Mutating an antibody Fv against aspartate kinase

The target is a bacterial aspartate kinase: MRCSPALTLHVLAERLAVCRLPGWRPLPDWVDLTDRLVSVTRCGDELSIVCAETRVPVAAAEDSALEVVPGWRALRVVGPLDFALIGILADLASRLAAAEVSLFALSTFDTDLILVREGDLGRAVAALEHAHTVLHAGV

The starting Fv, with heavy (HC) and light (LC) chains each numbered sequentially: VH: QVQLVESGGGVVQPGRSLRLSCAASGFTFSDYGMHWVRQAPGKGLEWVAVIFGKGDWKRYADSVRGRFTISRDNSKNTLFLQVTSLRAEDTAVYYCAKAKISNGVYIDYWGQGTPVTVSS VL: DIQMTQSPSTLSASVGDRVTITCRASQSVRNALAWYQQKPGKAPKLLIYKASNLQSGVPSRFSGSGSGTEFTLTISSLQPDDFATYYCQQSWPTFTFGQGTKVDIK

Backbone model:
């Protein structure tokens, strides 16, 4: 598809961590599913967690099986998106790839979120603004 | 036998820098988060910083954020603390600390400490 | 930040006495509490972890209890080796020490 609809994205203010545990592990008790943004995916040998950086306690340093990649920011597509729409994530990913920005993608029932490293946020926003409206925290 | 040996302390003027080191032995160093804890003369214990086993994430007490940098070299089993912009209130004995593998931090091994004195 | 308040700050006791030290957290720290003993000029020594678990090699006269915001270290029969300063420490979700309690000989 050559053209997707113009989207609005919100840059969320919160710093996030992307965490990994072995797939057999129970969800850590510091992951709070009532948070405004949290994602837990169990897939094969992996338990993948996205949560606020502030949720990761000092004691997580004592869990030798836990891997933490901090310093992510989220761009949330304003939804709800129609399931019939085609190429939304592909358009976003292609623009970020052209800008040499690595991403971590999440999809929800209503919409998509794109996570980028904090240091890449400016480049990511610039790349997406060619076709989309990007609004910063509080909008 | 777990051993932690700190070095690099001394007497320095305010605003100067030191690099503290901790040589670790007797355990698989890269499996453990490592901590610095300090104690001012006649005062209680104060946690300073932690670095995760792979060195990928670090946490600091508010009192030292922006001035201190914790680091590690897992190939040499060595923990570091770069202390900069030193103030009189940073005068303390600095302990290297290892905790049990657990859901909390319970420091089961301490070094003997290295003294840092910040004075004119 | 979570404040850990110990009481008393200092106590005097005789050999054989039952000694109780209290540690109060400004908010719940669950059971993520440790007790340490420190003698002058030496590094601290872990006594109790997870609020009530006795560390290996620590005499059974030491015990810990409590959860949430109130914790107690008890020495059932004080021995000469027990005159020291005691610190509580929380590690959920941050990491802070109490101010310490000095146990002196009466």
């Amino acid at each position: 598809m050559r053209c997707s609809p113009a989207l609005t994205l919100h840059v969320l203010a919160e710093r996030l961590a992307v965490c990994r545990l072995p797939g057999w592990r129970p969800l850590p008790d510091w992951v709070d599913l009532t948070d405004r943004l949290v994602s837990v995916t169990r897939c094969g040998d992996e338990l993948s967690i996205v949560c606020a950086e502030t949720r990761v306690p000092v004691a997580a340093a004592e869990d030798s099986a836990l891997e933490v990649v901090p310093g992510w920011r989220a761009l949330r597509v304003v939804g709800p998106l129609d399931f019939a729409l085609i190429g939304i994530l592909a358009d976003l990913a292609s623009r970020l790839a052209a800008a040499e920005v690595s991403l971590f993608a999440l999809s929800t029932f209503d919409t998509d979120l794109i996570l980028v490293r904090e240091g890449d946020l400016g480049r990511a926003v610039a790349a997406l603004e060619h076709a989309h409206t990007v609004l910063h925290a509080g909008v | 036998q777990v051993q932690l040996v700190e070095s690099g302390g001394g007497v320095v003027q305010p605003g100067r820098s030191l690099r503290l080191s901790c040589a670790a032995s007797g355990f698989t160093f890269s499996d453990y988060g490592m901590h610095w804890v300090r104690q001012a003369p006649g005062k209680g214990l104060e946690w300073v910083a932690v670095i995760f086993g792979k060195g990928d994430w670090k946490r600091y007490a508010d009192s030292v954020r922006g001035r201190f940098t914790i680091s590690r070299d897992n190939s040499k089993n060595t923990l570091f603390l770069q202390v900069t912009s030193l103030r009189a209130e940073d005068t303390a004995v600095y302990y290297c600390a290892k905790a049990k593998i657990s859901n909390g931090v319970y420091i089961d091994y301490w070094g003997q400490g290295t003294p840092v004195t910040v004075s004119s | 930040d979570i404040q850990m308040t110990q009481s008393p700050s200092t106590l005097s006791a005789s050999v054989g006495d039952r000694v109780t030290i209290t540690c109060r957290a400004s908010q719940s720290v669950r059971n993520a509490l440790a007790w340490y003993q420190q003698k002058p000029g030496k590094a601290p020594k872990l006594l109790i972890y997870k609020a009530s678990n006795l560390q290996s090699g620590v005499p059974s006269r030491f015990s810990g209890s409590g959860s949430g915001t109130e914790f107690t270290l008890t020495i059932s029969s004080l021995q000469p080796d027990d005159f020291a300063t005691y610190y509580c420490q929380q590690s959920w979700p941050t990491f802070t020490f109490g101010q310490g309690t000095k146990v002196d000989i009466k």

Every structure and outcome here comes from computational prediction, with nothing measured at the bench.

The first candidate combines HC D31Y and HC N103Y. The original residues only graze the target, D31 at target S64 and N103 at target A59. Carrying both tyrosines, the Fv is predicted to bind far more weakly than the starting design, our reference. It has no reliable pose, so crowding by the rings is only a guess.

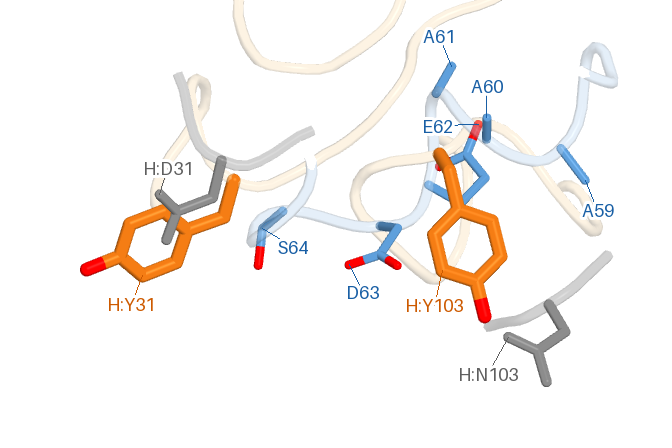
HC N103Y and D31Y laid onto the reference pose beside target A59 to S64, with old side chains gray, new ones orange and target residues blue. The close-ups each come from a single predicted structure, whose polar contacts are dashed; some don't hold up in repeat predictions, and the text doesn't count them.

Next come HC D31E, again beside target S64, and HC S102T, where the serine brushes target A59 and E62. The expected effect is much weaker binding. The complex cannot be placed with confidence, and such light original contacts do not explain why.

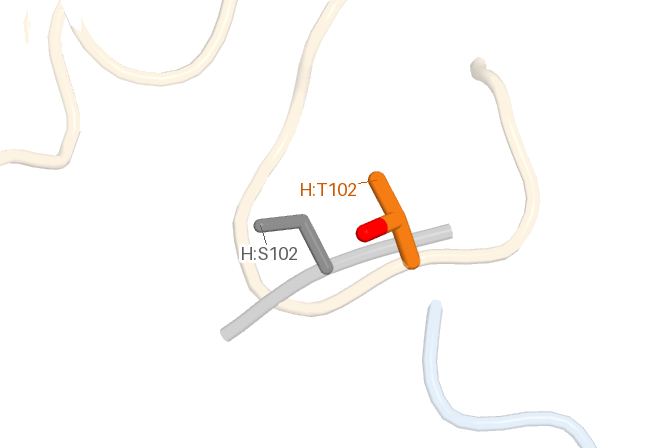
HC S102T, with no target residue near enough to draw.

HC F52V shrinks a ring lying against target A60 and A61, while HC A99H enlarges a side chain touching target E62. This pair is flagged for a large predicted loss of affinity. No dependable pose emerges; lost ring packing or crowding at target E62 could each be responsible.

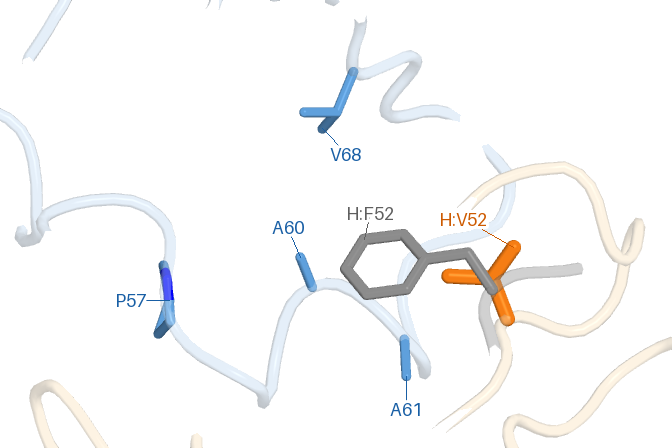
HC F52V with target P57, A60, A61 and V68.

HC D56G removes an aspartate that skims target V68 and P70, and HC K100F replaces a lysine just reaching target E62. Built from the reference, this candidate is computed to be the weaker binder. Its placement is uncertain, leaving the cause unclear.

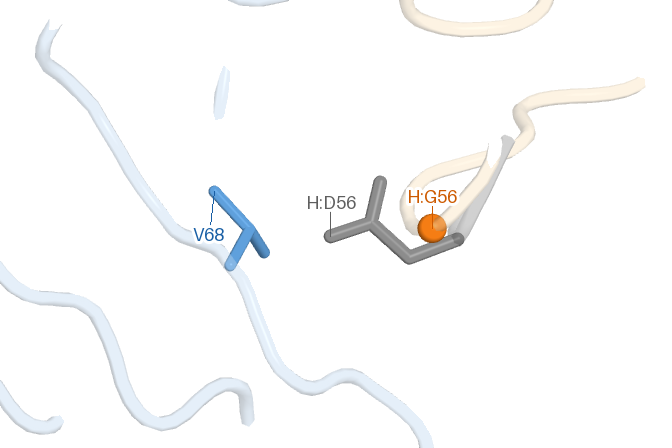
HC D56G with target V68.

HC G33Y comes with LC R30N. The glycine shares a backbone hydrogen bond with target A61, and the arginine forms a salt bridge with target D29. Following these mutations, the modelled complex is far less stable and has no trustworthy pose. Asparagine cannot keep the salt bridge, and tyrosine may not fit where the backbones approach so closely.

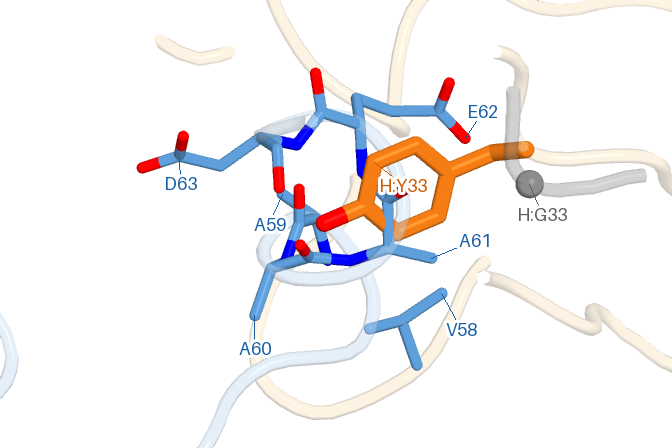
HC G33Y laid onto the reference pose beside target V58 to D63.

HC G33I revisits the glycine bonded to target A61, alongside HC D56N at the fringe of target V68 and P70. With these, the Fv is expected to be a much weaker binder. Again the pose is unresolved. Both replacements suggest little room at HC 33, though neither is tested alone.

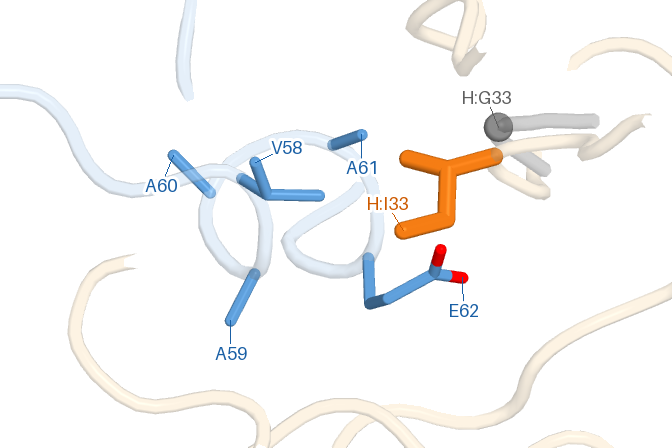
HC G33I laid onto the reference pose beside target V58 to E62.

HC F52Y adds a hydroxyl to the ring against target A60 and A61, and LC F95L replaces a ring resting on target V58. The predicted effect is that binding weakens sharply. No convincing arrangement is found. A hydroxyl may be unwelcome among those alanines, or leucine may cover the valine poorly.

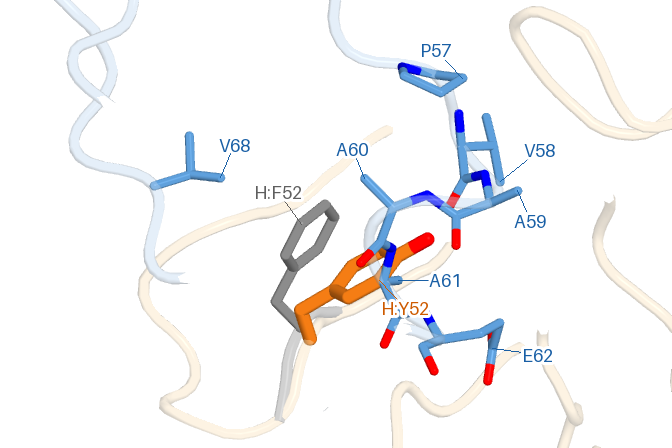
HC F52Y laid onto the reference pose beside target P57 to E62 and V68.

HC D56E lengthens the aspartate near target V68 and P70, while LC P93M replaces a proline whose backbone hydrogen-bonds to that of target V58. The prediction flags a large gain in affinity, and both mutations enter the reference.

HC E56 now lies against target P70. LC M93 keeps the backbone bond and adds packing against target R55 and P57. The pose shifts, bringing HC F52 onto target V58 and HC W57 onto target V58 and A61. In exchange, HC G33 and H35 lose their hydrogen bonds to target A61 and E62, respectively, and HC W47 leaves target V58. Broader nonpolar packing probably outweighs these losses, though the credit cannot be divided between the mutations.

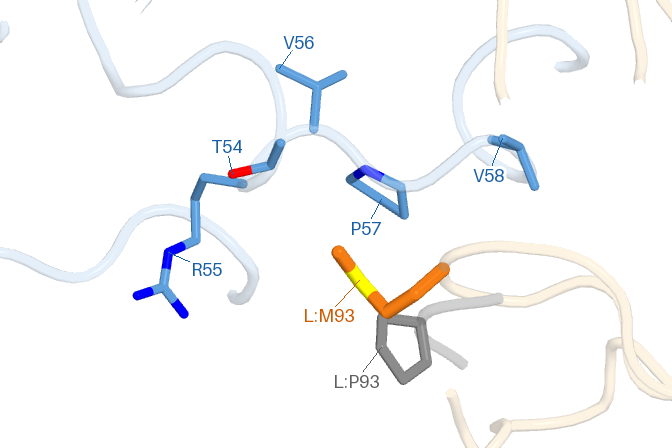
LC P93M with target T54 to V58.

HC R59L is paired with LC M93L. The arginine hydrogen-bonds to the backbone of target E53 and V56 and touches V58; the methionine covers target R55 and P57. Made from the new reference, this candidate is predicted to be much the weaker binder. HC L59 retains only the target V58 contact. LC L93 keeps target P57 and its backbone bond but loses target R55. A new backbone bond between LC S91 and target A59 apparently cannot make up for arginine's hydrogen bonds and methionine's reach.

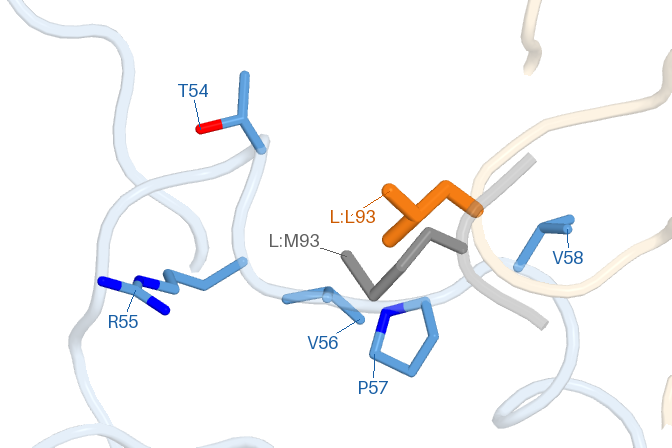
LC M93L with target T54 to V58.

HC I101L and HC Y106R both sit by target E62, which the isoleucine grazes and the tyrosine leans against. After these mutations, the complex is computed to be less stable. HC R106 forms a salt bridge with target E62, and HC L101 stays marginal. HC W57 trades target V58 and A61 for E53, HC V105 leaves target V58, and LC S91 bonds to the backbone of target A59. The lost hydrophobic packing probably costs more than the new polar contacts return.

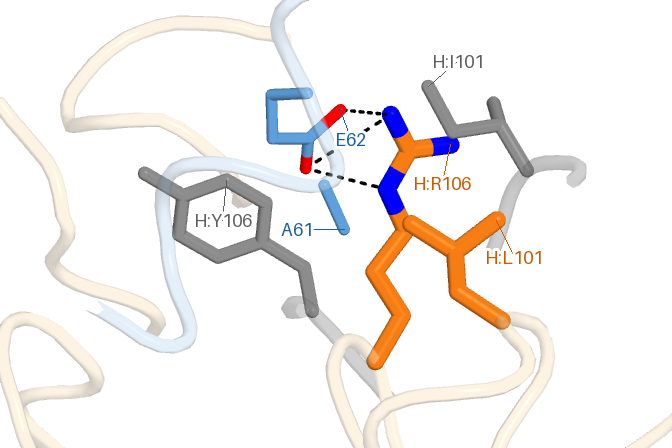
HC Y106R and I101L with target A61 and E62.

HC F52L changes the ring now covering target V58 and A61, and HC G104Y adds a ring where glycine just reaches target E62. Carrying these, the Fv is predicted to bind far more weakly. Neither new residue holds a consistent target contact. LC K50 gains a salt bridge with target E62, but HC V105 loses its hydrogen bond and HC Y106 its packing there, while HC W57 leaves target A61. Leucine may be too small, or tyrosine may distort CDR-H3.

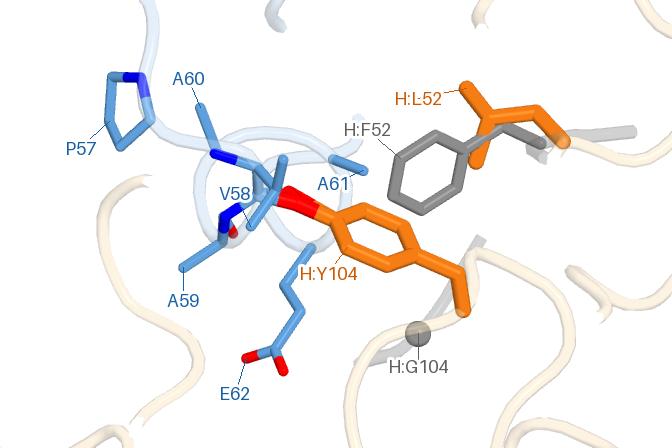
HC G104Y and F52L with target P57 to E62.

HC G55N in CDR-H2 and LC A32F in CDR-L1 enlarge two residues with no lasting target contact. The expected effect is stronger binding, and both are carried forward. HC N55 hydrogen-bonds to the backbone of target V68, and LC F32 settles against target A59, although HC Y106 loosens from target E62. Each mutation plausibly helps by reaching surface its smaller predecessor could not.

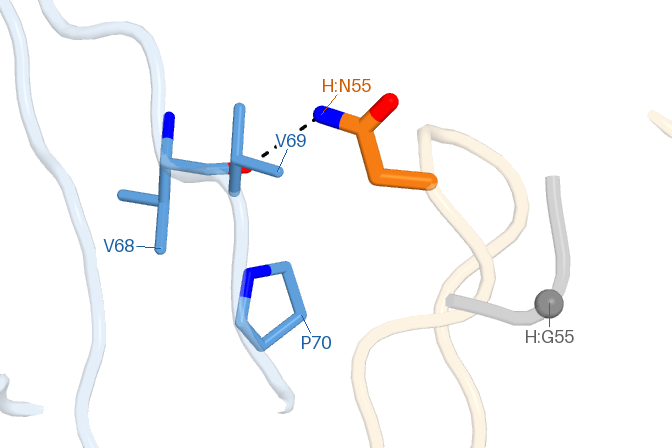
HC G55N beside target V68, V69 and P70, with the earlier binder laid onto the new pose.

HC G104S and LC T94S alter residues that lightly brush target E62 and V58, respectively. The prediction points to essentially unchanged affinity, so the reference stays. Both serines keep those glancing contacts, suggesting that small side chains are tolerated at these edges.

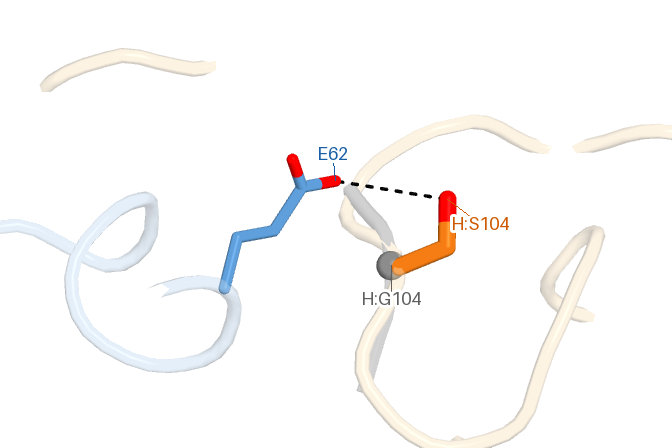
HC G104S with target E62.

LC R30G replaces the arginine paired with target D29, and LC S91G trims a serine skimming target V58 and A59. Set against the reference, this candidate is modelled as the weaker binder. LC G30 makes no sustained contact, and LC G91 remains peripheral. HC N103 picks up target A61, while HC V105 loses its packing against target E62. The missing salt bridge is the simplest explanation, though two glycines may also loosen the loops.

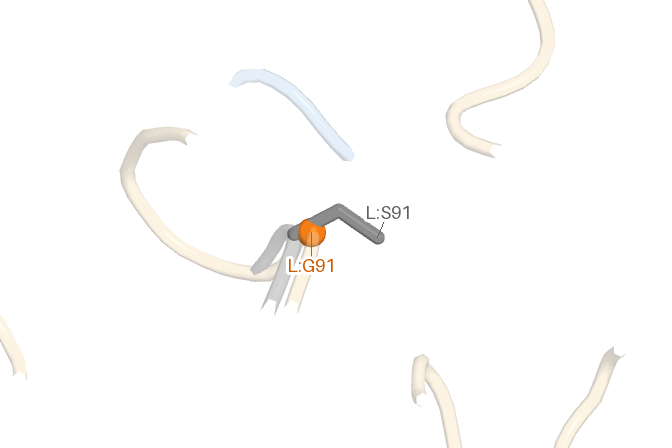
LC S91G, with no target residue near enough to draw.

HC Y106K changes a tyrosine now only grazing target E62. Its partner, LC W92F, shrinks a ring that lies against target P57 and A59, on a residue with backbone hydrogen bonds to target V58 and A59. Following these mutations, the predicted complex is far less stable, with no reliable pose. The larger indole may help hold those backbones together, but the lysine could also contribute to the loss.

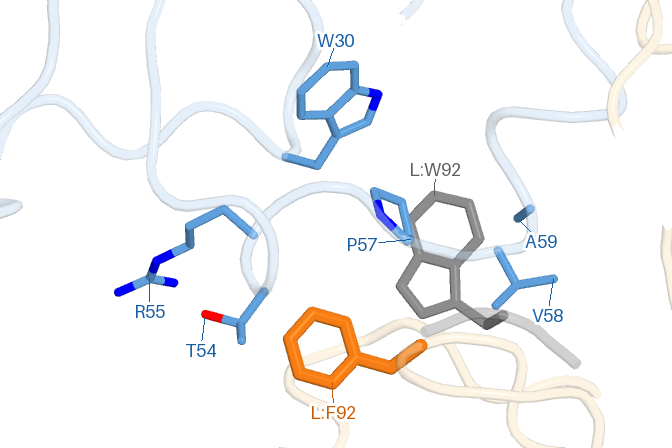
LC W92F with target W30, T54, R55 and P57 to A59.

The best design carries HC G55N, HC D56E, LC A32F and LC P93M, and has a confidently modelled interface with far stronger predicted binding than the start: VH: QVQLVESGGGVVQPGRSLRLSCAASGFTFSDYGMHWVRQAPGKGLEWVAVIFGKNEWKRYADSVRGRFTISRDNSKNTLFLQVTSLRAEDTAVYYCAKAKISNGVYIDYWGQGTPVTVSS VL: DIQMTQSPSTLSASVGDRVTITCRASQSVRNFLAWYQQKPGKAPKLLIYKASNLQSGVPSRFSGSGSGTEFTLTISSLQPDDFATYYCQQSWMTFTFGQGTKVDIK

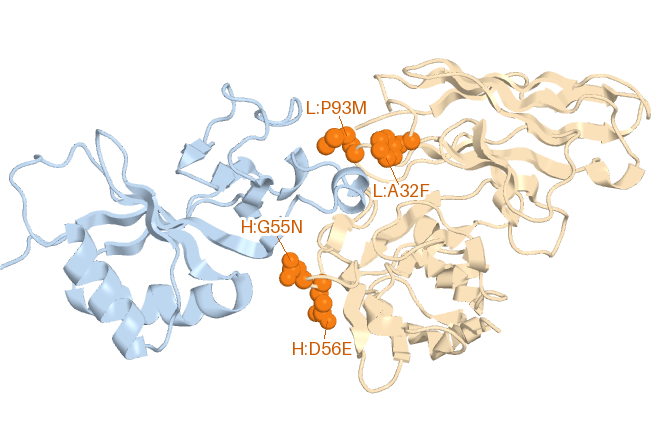
The whole final complex, with the target pale blue, the binder pale orange and side chains that differ from the start as orange spheres.

The predictions favor a hydrophobic, largely aromatic cradle around target P57, V58, A59 and A61. HC F52, W57 and V105 and LC F32, W92 and F95 supply it, with the long, flexible LC M93 extending to target R55. They also favor hydrogen bonds to the target's main chain: from HC R59 to V56, from HC N55 to V68, and from the backbone of LC 92 and 93 to the V58–A59 segment. At the rim, the preferred design keeps arginine at LC 30 opposite target D29, an acidic residue at HC 56 and a small one at HC 104.

Because every candidate changes two residues, warnings about single positions remain inferences. Still, the predictions argue against replacing HC F52, shrinking LC W92 or F95, removing either contacting arginine, adding bulk at HC 33, or placing a positive charge at HC 106. New salt bridges to target E62 do not appear to repay lost packing around target V58 and A61.